The target is the cation tolerance protein CutA from Actinomycetes: MTVHLVVTTATPDRKSGEQLAGSAVAARLAGTAQVVGPITSFFRHLGESGQGEEFNVTFKTTDARYAELEAHIIANHPWNKPEVTAVELVRGSADYLAWAEESTRRD

The starting nanobody, numbered sequentially along its chain: QVQLQESGGGLVQAGGSLRLSCAASGSTFSDYNMGWYRQAPGKQRELVAVIYNRWIDYADSVKGRFTISRDNAKNTVYLQMDSLRPEDTAVYYCNAQGADRPGPRYWGQGTQVTVSS

Predicted complex (target, then binder):
Amino acid sequence: MTVHLVVTTATPDRKSGEQLAGSAVAARLAGTAQVVGPITSFFRHLGESGQGEEFNVTFKTTDARYAELEAHIIANHPWNKPEVTAVELVRGSADYLAWAEESTRRD
Amino acid sequence: QVQLQESGGGLVQAGGSLRLSCAASGSTFSDYNMGWYRQAPGKQRELVAVIYNRWIDYADSVKGRFTISRDNAKNTVYLQMDSLRPEDTAVYYCNAQGADRPGPRYWGQGTQVTVSS
């Protein structure tokens, strides 16, 4: 049974988020990807609290492609040590899941 | 904690060139992604150019005319602006943000660029 994942990163601007989303789909590392933003990100850095505008990028992929997708995101990310995290889709509509699997098939 | 100071702005005729500089102090310069933003009167601040660790990006409106570069030995980032147009008139701001992960954005005070027709 195919394990489907939602993979998430965040970028400092919309253009870099769109570049990641587009390139991952073009390489068949994700079936779809979405850029959501602007979002307000809250963080701590060197003992200081802060916030900033960021963009959330989500990718729909499979466990079989996750390692390649993670490497792609890190290699093309504006930050050197970005968030790249995944959650499992425990259910989905059958037609969507079949399409997502085909869309991420290696050539 | 990085402090940024822009210089090199001024008045120039359309078709001319300017080179902006941004000197950084107070932190290790190589740890930052550096960029240039601009804000024209009545408009929102917009990205002009950014140097990320692995690549450079430009706003479509300036691609082919502007060149961003950095000199880590001098803790300075530059914006070479060629073929200037009246619509490039704005206050130009230097920006730094840590290169590794989310963190605060640091801004200079800005330098005025005015392009006369």
């Amino acid at each position: 049974m195919t394990v489907h994942l939602v993979v998430t990163t965040a970028t400092p601007d919309r253009k870099s988020g769109e570049q990641l989303a587009g390139s991952a789909v073009a390489a068949r590392l994700a079936g779809t990807a979405q850029v959501v933003g602007p979002i307000t990100s809250f963080f701590r850095h060197l003992g200081e609290s802060g916030q900033g505008e960021e963009f959330n990028v989500t990718f729909k992929t499979t466990d079989a492609r996750y390692a390649e997708l993670e490497a792609h995101i890190i290699a093309n990310h504006p930050w050197n040590k970005p968030e790249v995290t995944a959650v499992e889709l425990v259910r989905g509509s059958a037609d969507y899941l079949a399409w997502a699997e085909e869309s991420t098939r290696r050539d | 904690q990085v402090q940024l100071q822009e210089s090199g702005g001024g008045l120039v005729q359309a078709g001319g060139s300017l080179r902006l500089s941004c000197a950084a102090s107070g932190s290790t310069f190589s740890d930052y992604n550096m960029g240039w933003y601009r804000q024209a009167p009545g408009k929102q601040r917009e990205l002009v150019a950014v140097i990320y660790n692995r690549w450079i990006d430009y706003a479509d409106s300036v691609k082919g005319r502007f060149t961003i570069s950095r000199d880590n030995a001098k803790n300075t980032v530059y914006l070479q602006m060629d073929s200037l147009r009246p619509e490039d008139t704005a206050v130009y701001y230097c920006n730094a943000q840590g290169a590794d992960r989310p963190g605060p954005r640091y801004w200079g005070q800005g330098t005025q660029v005015t392009v006369s027709s």

Every structure here is a computer model, and every effect on binding is predicted from those models rather than measured.

The first design makes the change R101V in the nanobody's CDR3 loop. Arg101 rests against the target's Lys81, putting positive charges close together. Honestly, the mutant looks like a wash for predicted binding. Val101 still touches Lys81, while neighboring Pro102 loses contact with the target's Glu54. Any relief from charge repulsion may be offset by that loss. The starting sequence remains the parent, the design that changes are built on.

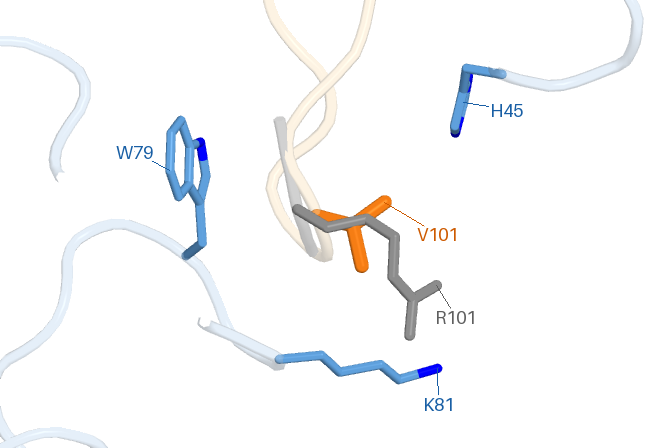
R101V beside His45, Trp79 and Lys81, with the old side chain gray, the new one orange and target residues blue. Throughout, dashed lines are the polar contacts of just the one model drawn; the text follows the consensus of the predictions, so the two can differ.

Next door, D100V replaces an aspartate that forms a salt bridge with the target's Lys81, hydrogen-bonds to Asn80, and pairs its backbone with that of both residues. This variant is predicted to perform far worse than the parent. The model cannot place it reliably on CutA. Valine has no charge to offer Lys81, and the backbone pairing may depend on that support.

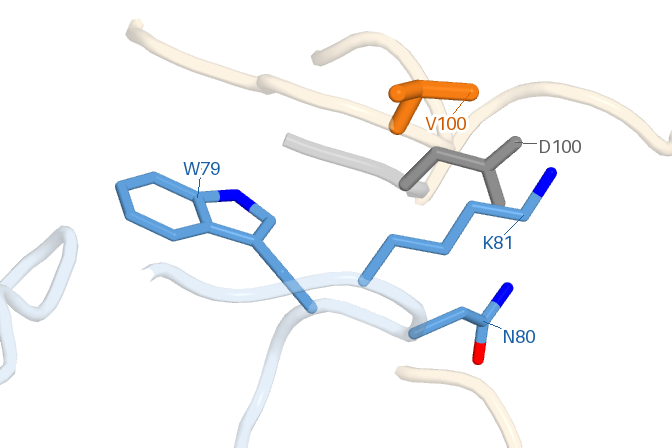
D100V laid onto the parent's pose, near target residues Trp79, Asn80 and Lys81.

P104S swaps out a CDR3 proline that sits against the target's Phe43 and His45. The result is a loss of predicted affinity. Serine only grazes those rings, and new hydrogen bonds from the binder's Arg54 and Arg105 to the target backbone do not compensate. Proline's nonpolar ring probably suits this aromatic patch better than a small polar group.

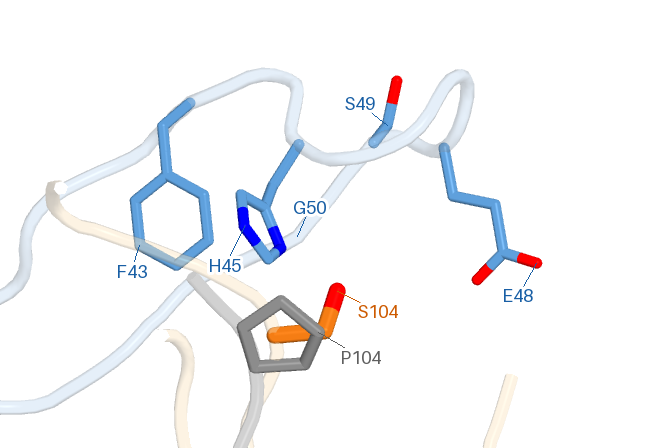
P104S with the target's Phe43, His45 and Glu48.

D100Y puts tyrosine in place of the aspartate that holds the target's Asn80 and Lys81. Computationally, this binder compares very unfavorably with the parent. No dependable bound arrangement emerges. Since a large aromatic fares as poorly as a small branched side chain, the likely requirement is aspartate's compact shape and negative charge.

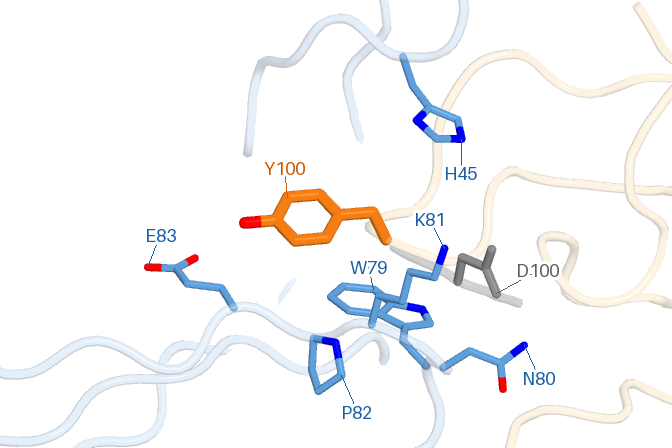
D100Y beside the target's His45 and the stretch from Trp79 to Glu83.

R101E reverses the charge of the arginine lying against the target's Lys81. The predicted effect on binding is detrimental. Glu101 forms no salt bridge and only brushes His45, Trp79 and Lys81 on CutA. The binder's Tyr58 and Pro102 also let go of the target's Lys15 and Glu54, respectively. Given that valine is tolerated, staying in contact with Lys81 may matter more here than complementing its charge.

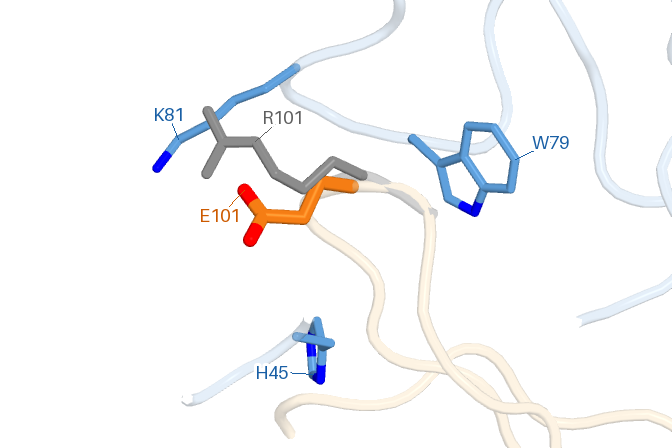
R101E near the target's His45, Trp79 and Lys81.

Over in CDR2, Y52R replaces a tyrosine that hydrogen-bonds to the target's Asp13 and leans on Pro78. A quick look at the prediction says it hurts binding badly. The model finds no convincing way to seat this nanobody. Arginine could in principle pair with Asp13, but its flexible chain is probably a poor substitute for a flat ring with a precisely placed hydroxyl.

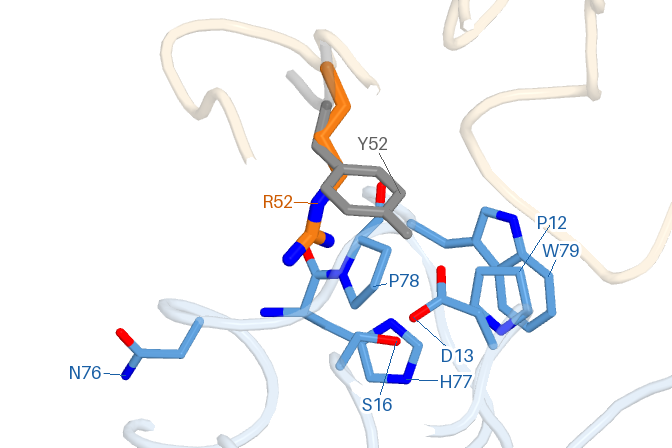
Y52R overlaid on the parent's pose, with the target's Pro12, Asp13, Ser16 and Pro78.

G103P changes a CDR3 glycine that makes only glancing contact with the target's Phe43. Honestly, in the model this mutant looks like a big step backward. Its position on the target is uncertain, so there are no contacts to interpret. Glycine allows backbone angles that proline forbids, and the loop may need them.

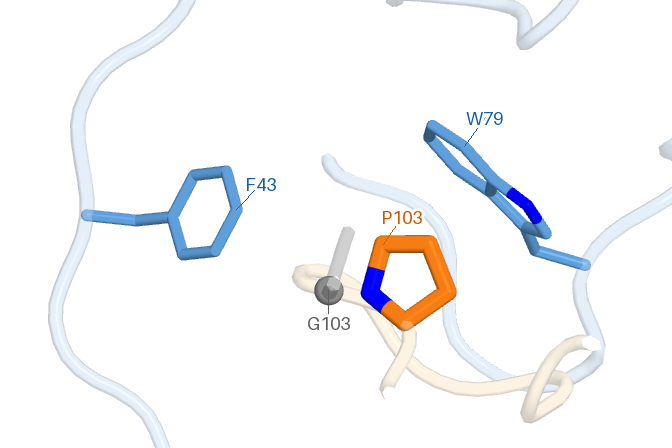
G103P next to the target's Phe43 and Trp79.

D57N neutralizes a CDR2 aspartate that lies against the target's Lys15 and forms a salt bridge with it. Against CutA, the variant is predicted to perform better than the parent. Asn57 keeps touching Lys15 and hydrogen-bonds to the target's Asp13 and Gln19. Elsewhere, the binder's Arg54 engages CutA's Ala75, while Tyr58 gives up its backbone bond to Lys15. An amide can donate hydrogen bonds as well as accept them, which likely suits a spot so near the acidic Asp13. This design becomes the parent.

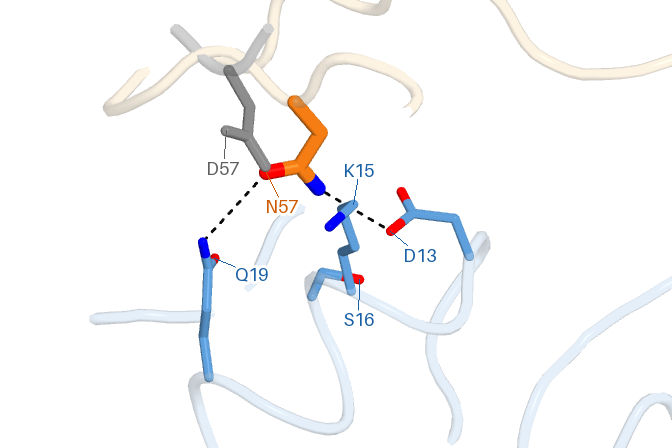
D57N among the target's Asp13, Lys15, Ser16 and Gln19.

W55F trims a CDR2 tryptophan that, in this parent, hydrogen-bonds to the target's Gln19 and covers Asn76, His77 and Pro78. The outcome is a gain in predicted affinity. Phe55 nestles against the target's Ser16, His77 and Pro78. The smaller ring seems to fit well enough to outweigh losing both the Gln19 bond and the bond from the binder's Asn33 to the Pro78 backbone. The parent is now D57N+W55F.

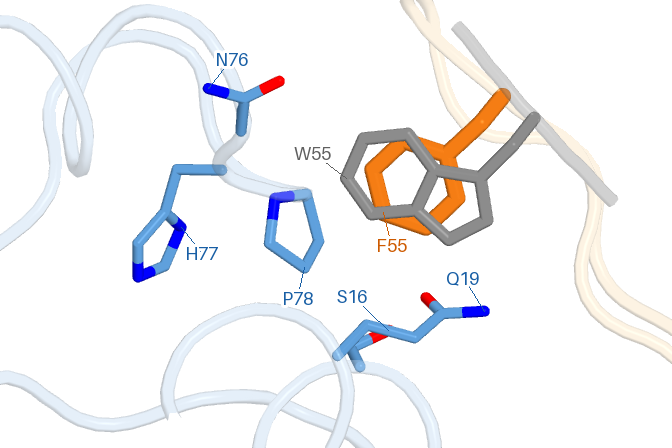
W55F with the target's Ser16, Gln19, Asn76, His77 and Pro78.

G103N adds a polar side chain to the glycine at the edge of the target's Phe43. Computationally, this design binds much less favorably than the parent. Asn103 hardly reaches Phe43 either, but the binder's Asp100 rearranges its hydrogen bonds, losing its backbone pairing with the target's Asn80. In CDR2, Arg54 and Asn57 drop their bonds to the target's Ala75 and Ser16. That pattern suggests a distorted loop.

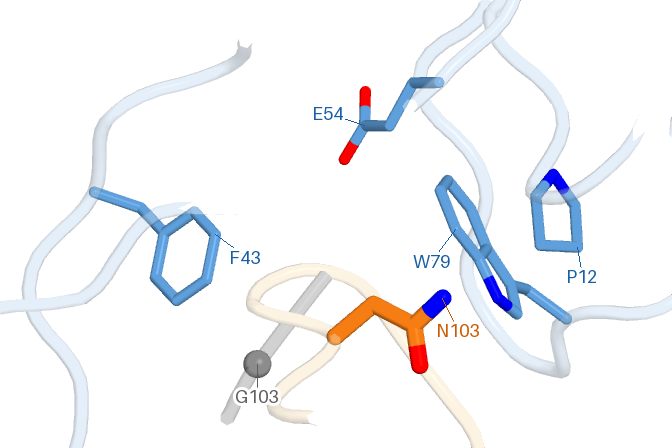
G103N near the target's Pro12, Phe43, Glu54 and Trp79.

F55V shrinks the ring seated against the target's Ser16, His77 and Pro78 to a short branched group. Its modelled effect on binding is unfavorable. Val55 makes no lasting contact, and adjacent Arg54 loses hydrogen bonds to the target backbone at Ala75 and His77. Valine is apparently too short for a space that tryptophan can occupy and phenylalanine fits better, so Phe55 stays.

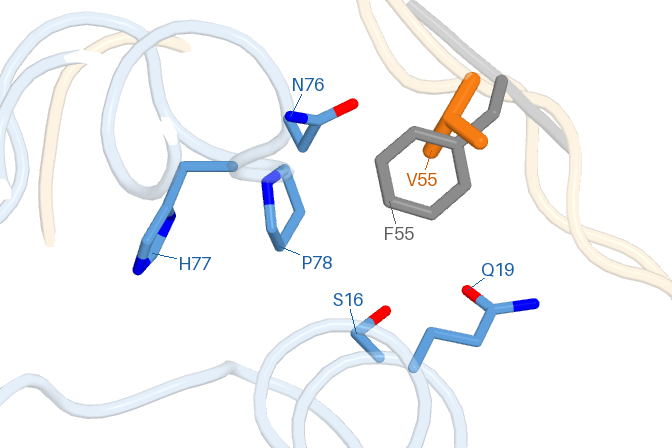
F55V facing the target's Ser16, His77 and Pro78.

Y52N puts a small amide where tyrosine now spans the target's Pro12, Asp13 and Pro78 and hydrogen-bonds to Asp13. In brief, it seems to hurt predicted binding a great deal. Asn52 merely skims Pro78, and the binder's Asn53 and Asn57 lose bonds to the target's Asn80 and Ser16. Polarity without the ring's reach looks insufficient, and tyrosine may also brace the rest of CDR2.

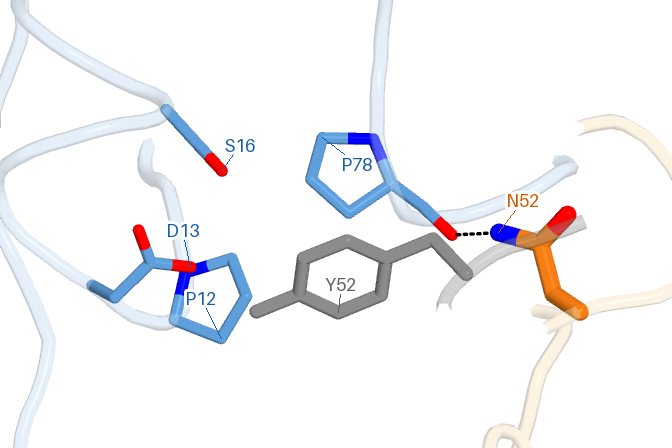
Y52N with the target's Pro12, Asp13, Ser16 and Pro78.

G103D places an acid at the glycine that just brushes the target's Phe43. Frankly, the prediction makes this mutant look like a major setback. Asp103 does make fuller contact with Phe43, while the binder's Arg101 comes away from the target's Lys81. Those small shifts do not explain so large a drop, though backbone strain could.

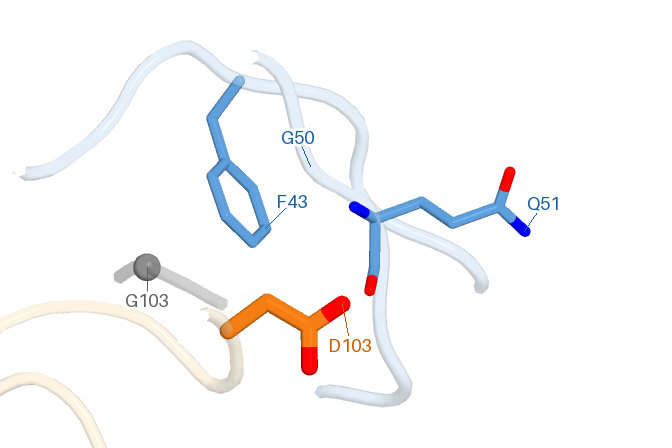
G103D beside the target's Phe43, Gly50 and Gln51.

V50M lengthens a CDR2 valine that scarcely reaches the target's Asp13. This variant is expected to perform worse against CutA than the parent. Met50 finds no stable partner, although the binder's Asn33 and Gln97 pick up contacts with the target's Pro78 and Trp79. The contacts offer no clear reason for the decline.

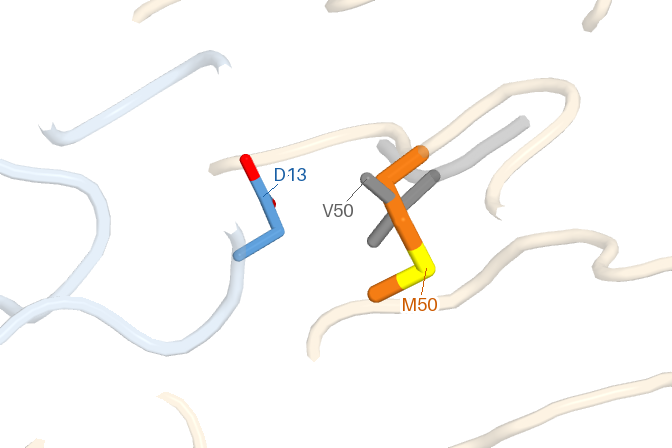
V50M and the target's Asp13.

P102F substitutes an aromatic ring for the CDR3 proline tucked among the target's Phe43, Glu54 and Trp79. Predicted affinity falls sharply. Phe102 contacts Phe43 and His45 instead, and the binder's Arg101 gains salt bridges to the target's Glu54 and Glu83. But Asp100 no longer pairs its backbone with CutA's Asn80 and Lys81. The loop appears to shift, trading that pairing for contacts worth less.

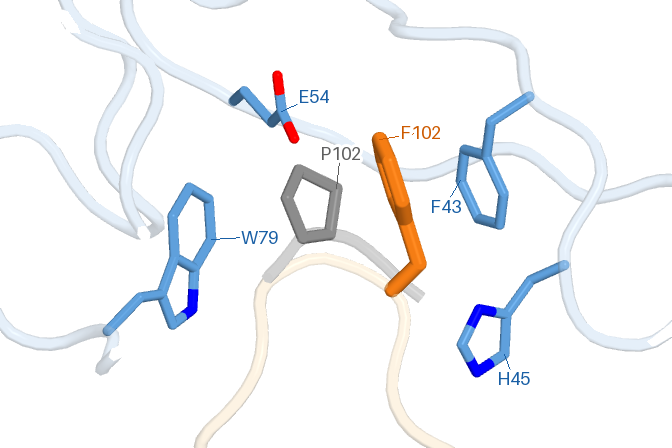
P102F among the target's Phe43, His45, Glu54 and Trp79.

R54Y exchanges a CDR2 arginine that hydrogen-bonds to the target backbone at Ala75, His77 and Trp79. By computation, the binder carrying it compares unfavorably with the parent. Tyr54 holds no consistent contact with CutA. Arginine's long reach and fan of hydrogen bond donors suit backbone carbonyls, a role that tyrosine's hydroxyl probably cannot fill.

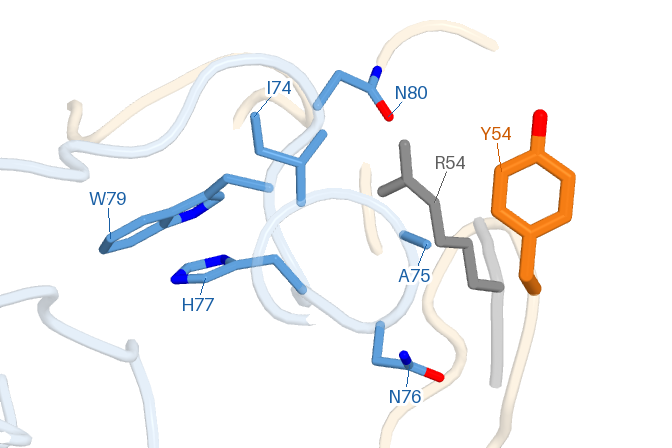
R54Y near the target's Ala75, His77, Trp79 and Asn80.

Y52I sets a branched hydrocarbon in place of the tyrosine that meets the target's Pro12, Asp13 and Pro78. The computed effect on binding is strongly detrimental. Ile52 keeps the Pro78 contact but loses Pro12 and Asp13, hydrogen bond included. Taken with arginine and asparagine, this suggests that the site needs both a broad ring and a polar tip.

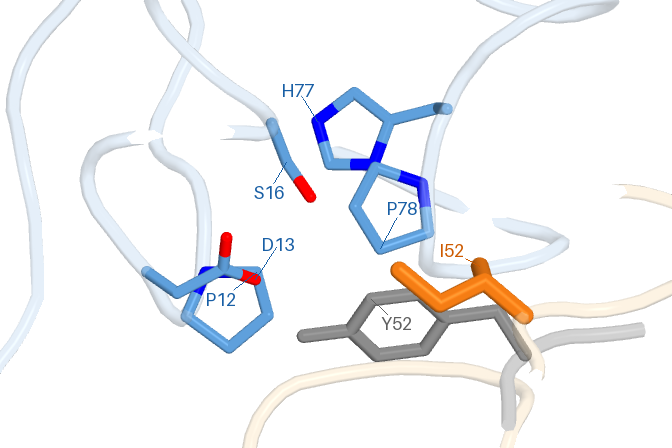
Y52I alongside the target's Pro12, Asp13, His77 and Pro78.

G103V gives a nonpolar side chain to the glycine lightly touching the target's Phe43. The short version is that it seems to do heavy damage to predicted binding. Val103 reaches the target's Trp79, but the binder's Asp100 loses its backbone pairing with Asn80 and Lys81. Rigid, polar, acidic and nonpolar replacements all fare badly here, pointing to a loop shape that depends on glycine.

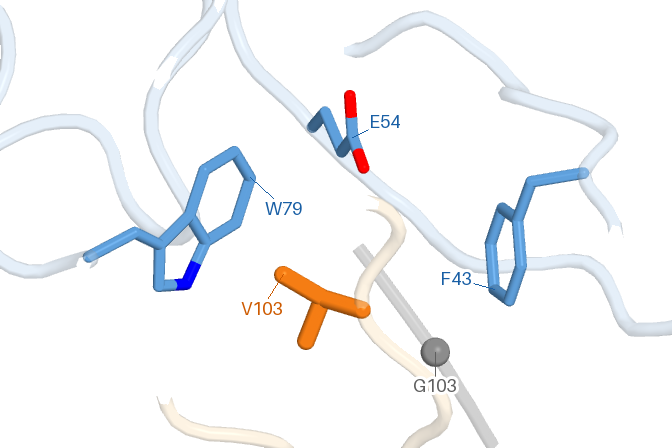
G103V with the target's Phe43, Glu54 and Trp79.

The best design overall is D57N+W55F, which is predicted to bind far better than the starting nanobody, although confidence in its modelled interface is only moderate.

Its sequence is: QVQLQESGGGLVQAGGSLRLSCAASGSTFSDYNMGWYRQAPGKQRELVAVIYNRFINYADSVKGRFTISRDNAKNTVYLQMDSLRPEDTAVYYCNAQGADRPGPRYWGQGTQVTVSS

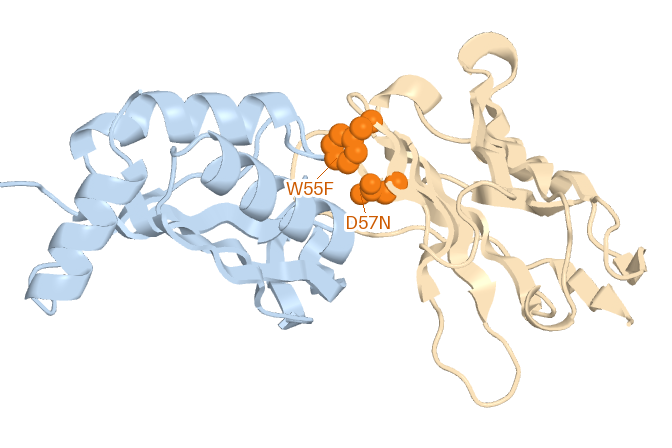
The whole final complex, with CutA pale blue, the nanobody pale orange and the side chains changed by D57N+W55F as orange spheres.

So what does CutA want from a binder? In CDR2, the predictions favor aromatic rings of the proper size surrounded by hydrogen bond donors. Tyr52 bridges the target's Pro12, Asp13 and Pro78, and no tested substitute comes close. Phe55 fits against the target's Ser16, His77 and Pro78, outperforming both a larger and a smaller side chain. Arg54 supplies donors to the target backbone, and neutral Asn57, bonding to the target's Asp13, Ser16 and Gln19, is preferred to an acid. The framework's Asp60 still provides a salt bridge to CutA's Lys15.

In CDR3, the predictions favor keeping the loop's shape. Asp100 anchors it to the target's Asn80 and Lys81 through charge and backbone pairing, Pro102 and Pro104 meet the target's aromatic patch of Phe43, His45 and Trp79, and Gly103 matters despite touching almost nothing. Binder position 101 accepts arginine or valine but does worse with glutamate. The models argue against any of the tested side chains at binder position 103, against replacing either proline, and against methionine at position 50. They also caution against chasing salt bridges, since one design improves while giving one up, and others gain them yet fall far behind as the backbone pairing comes apart.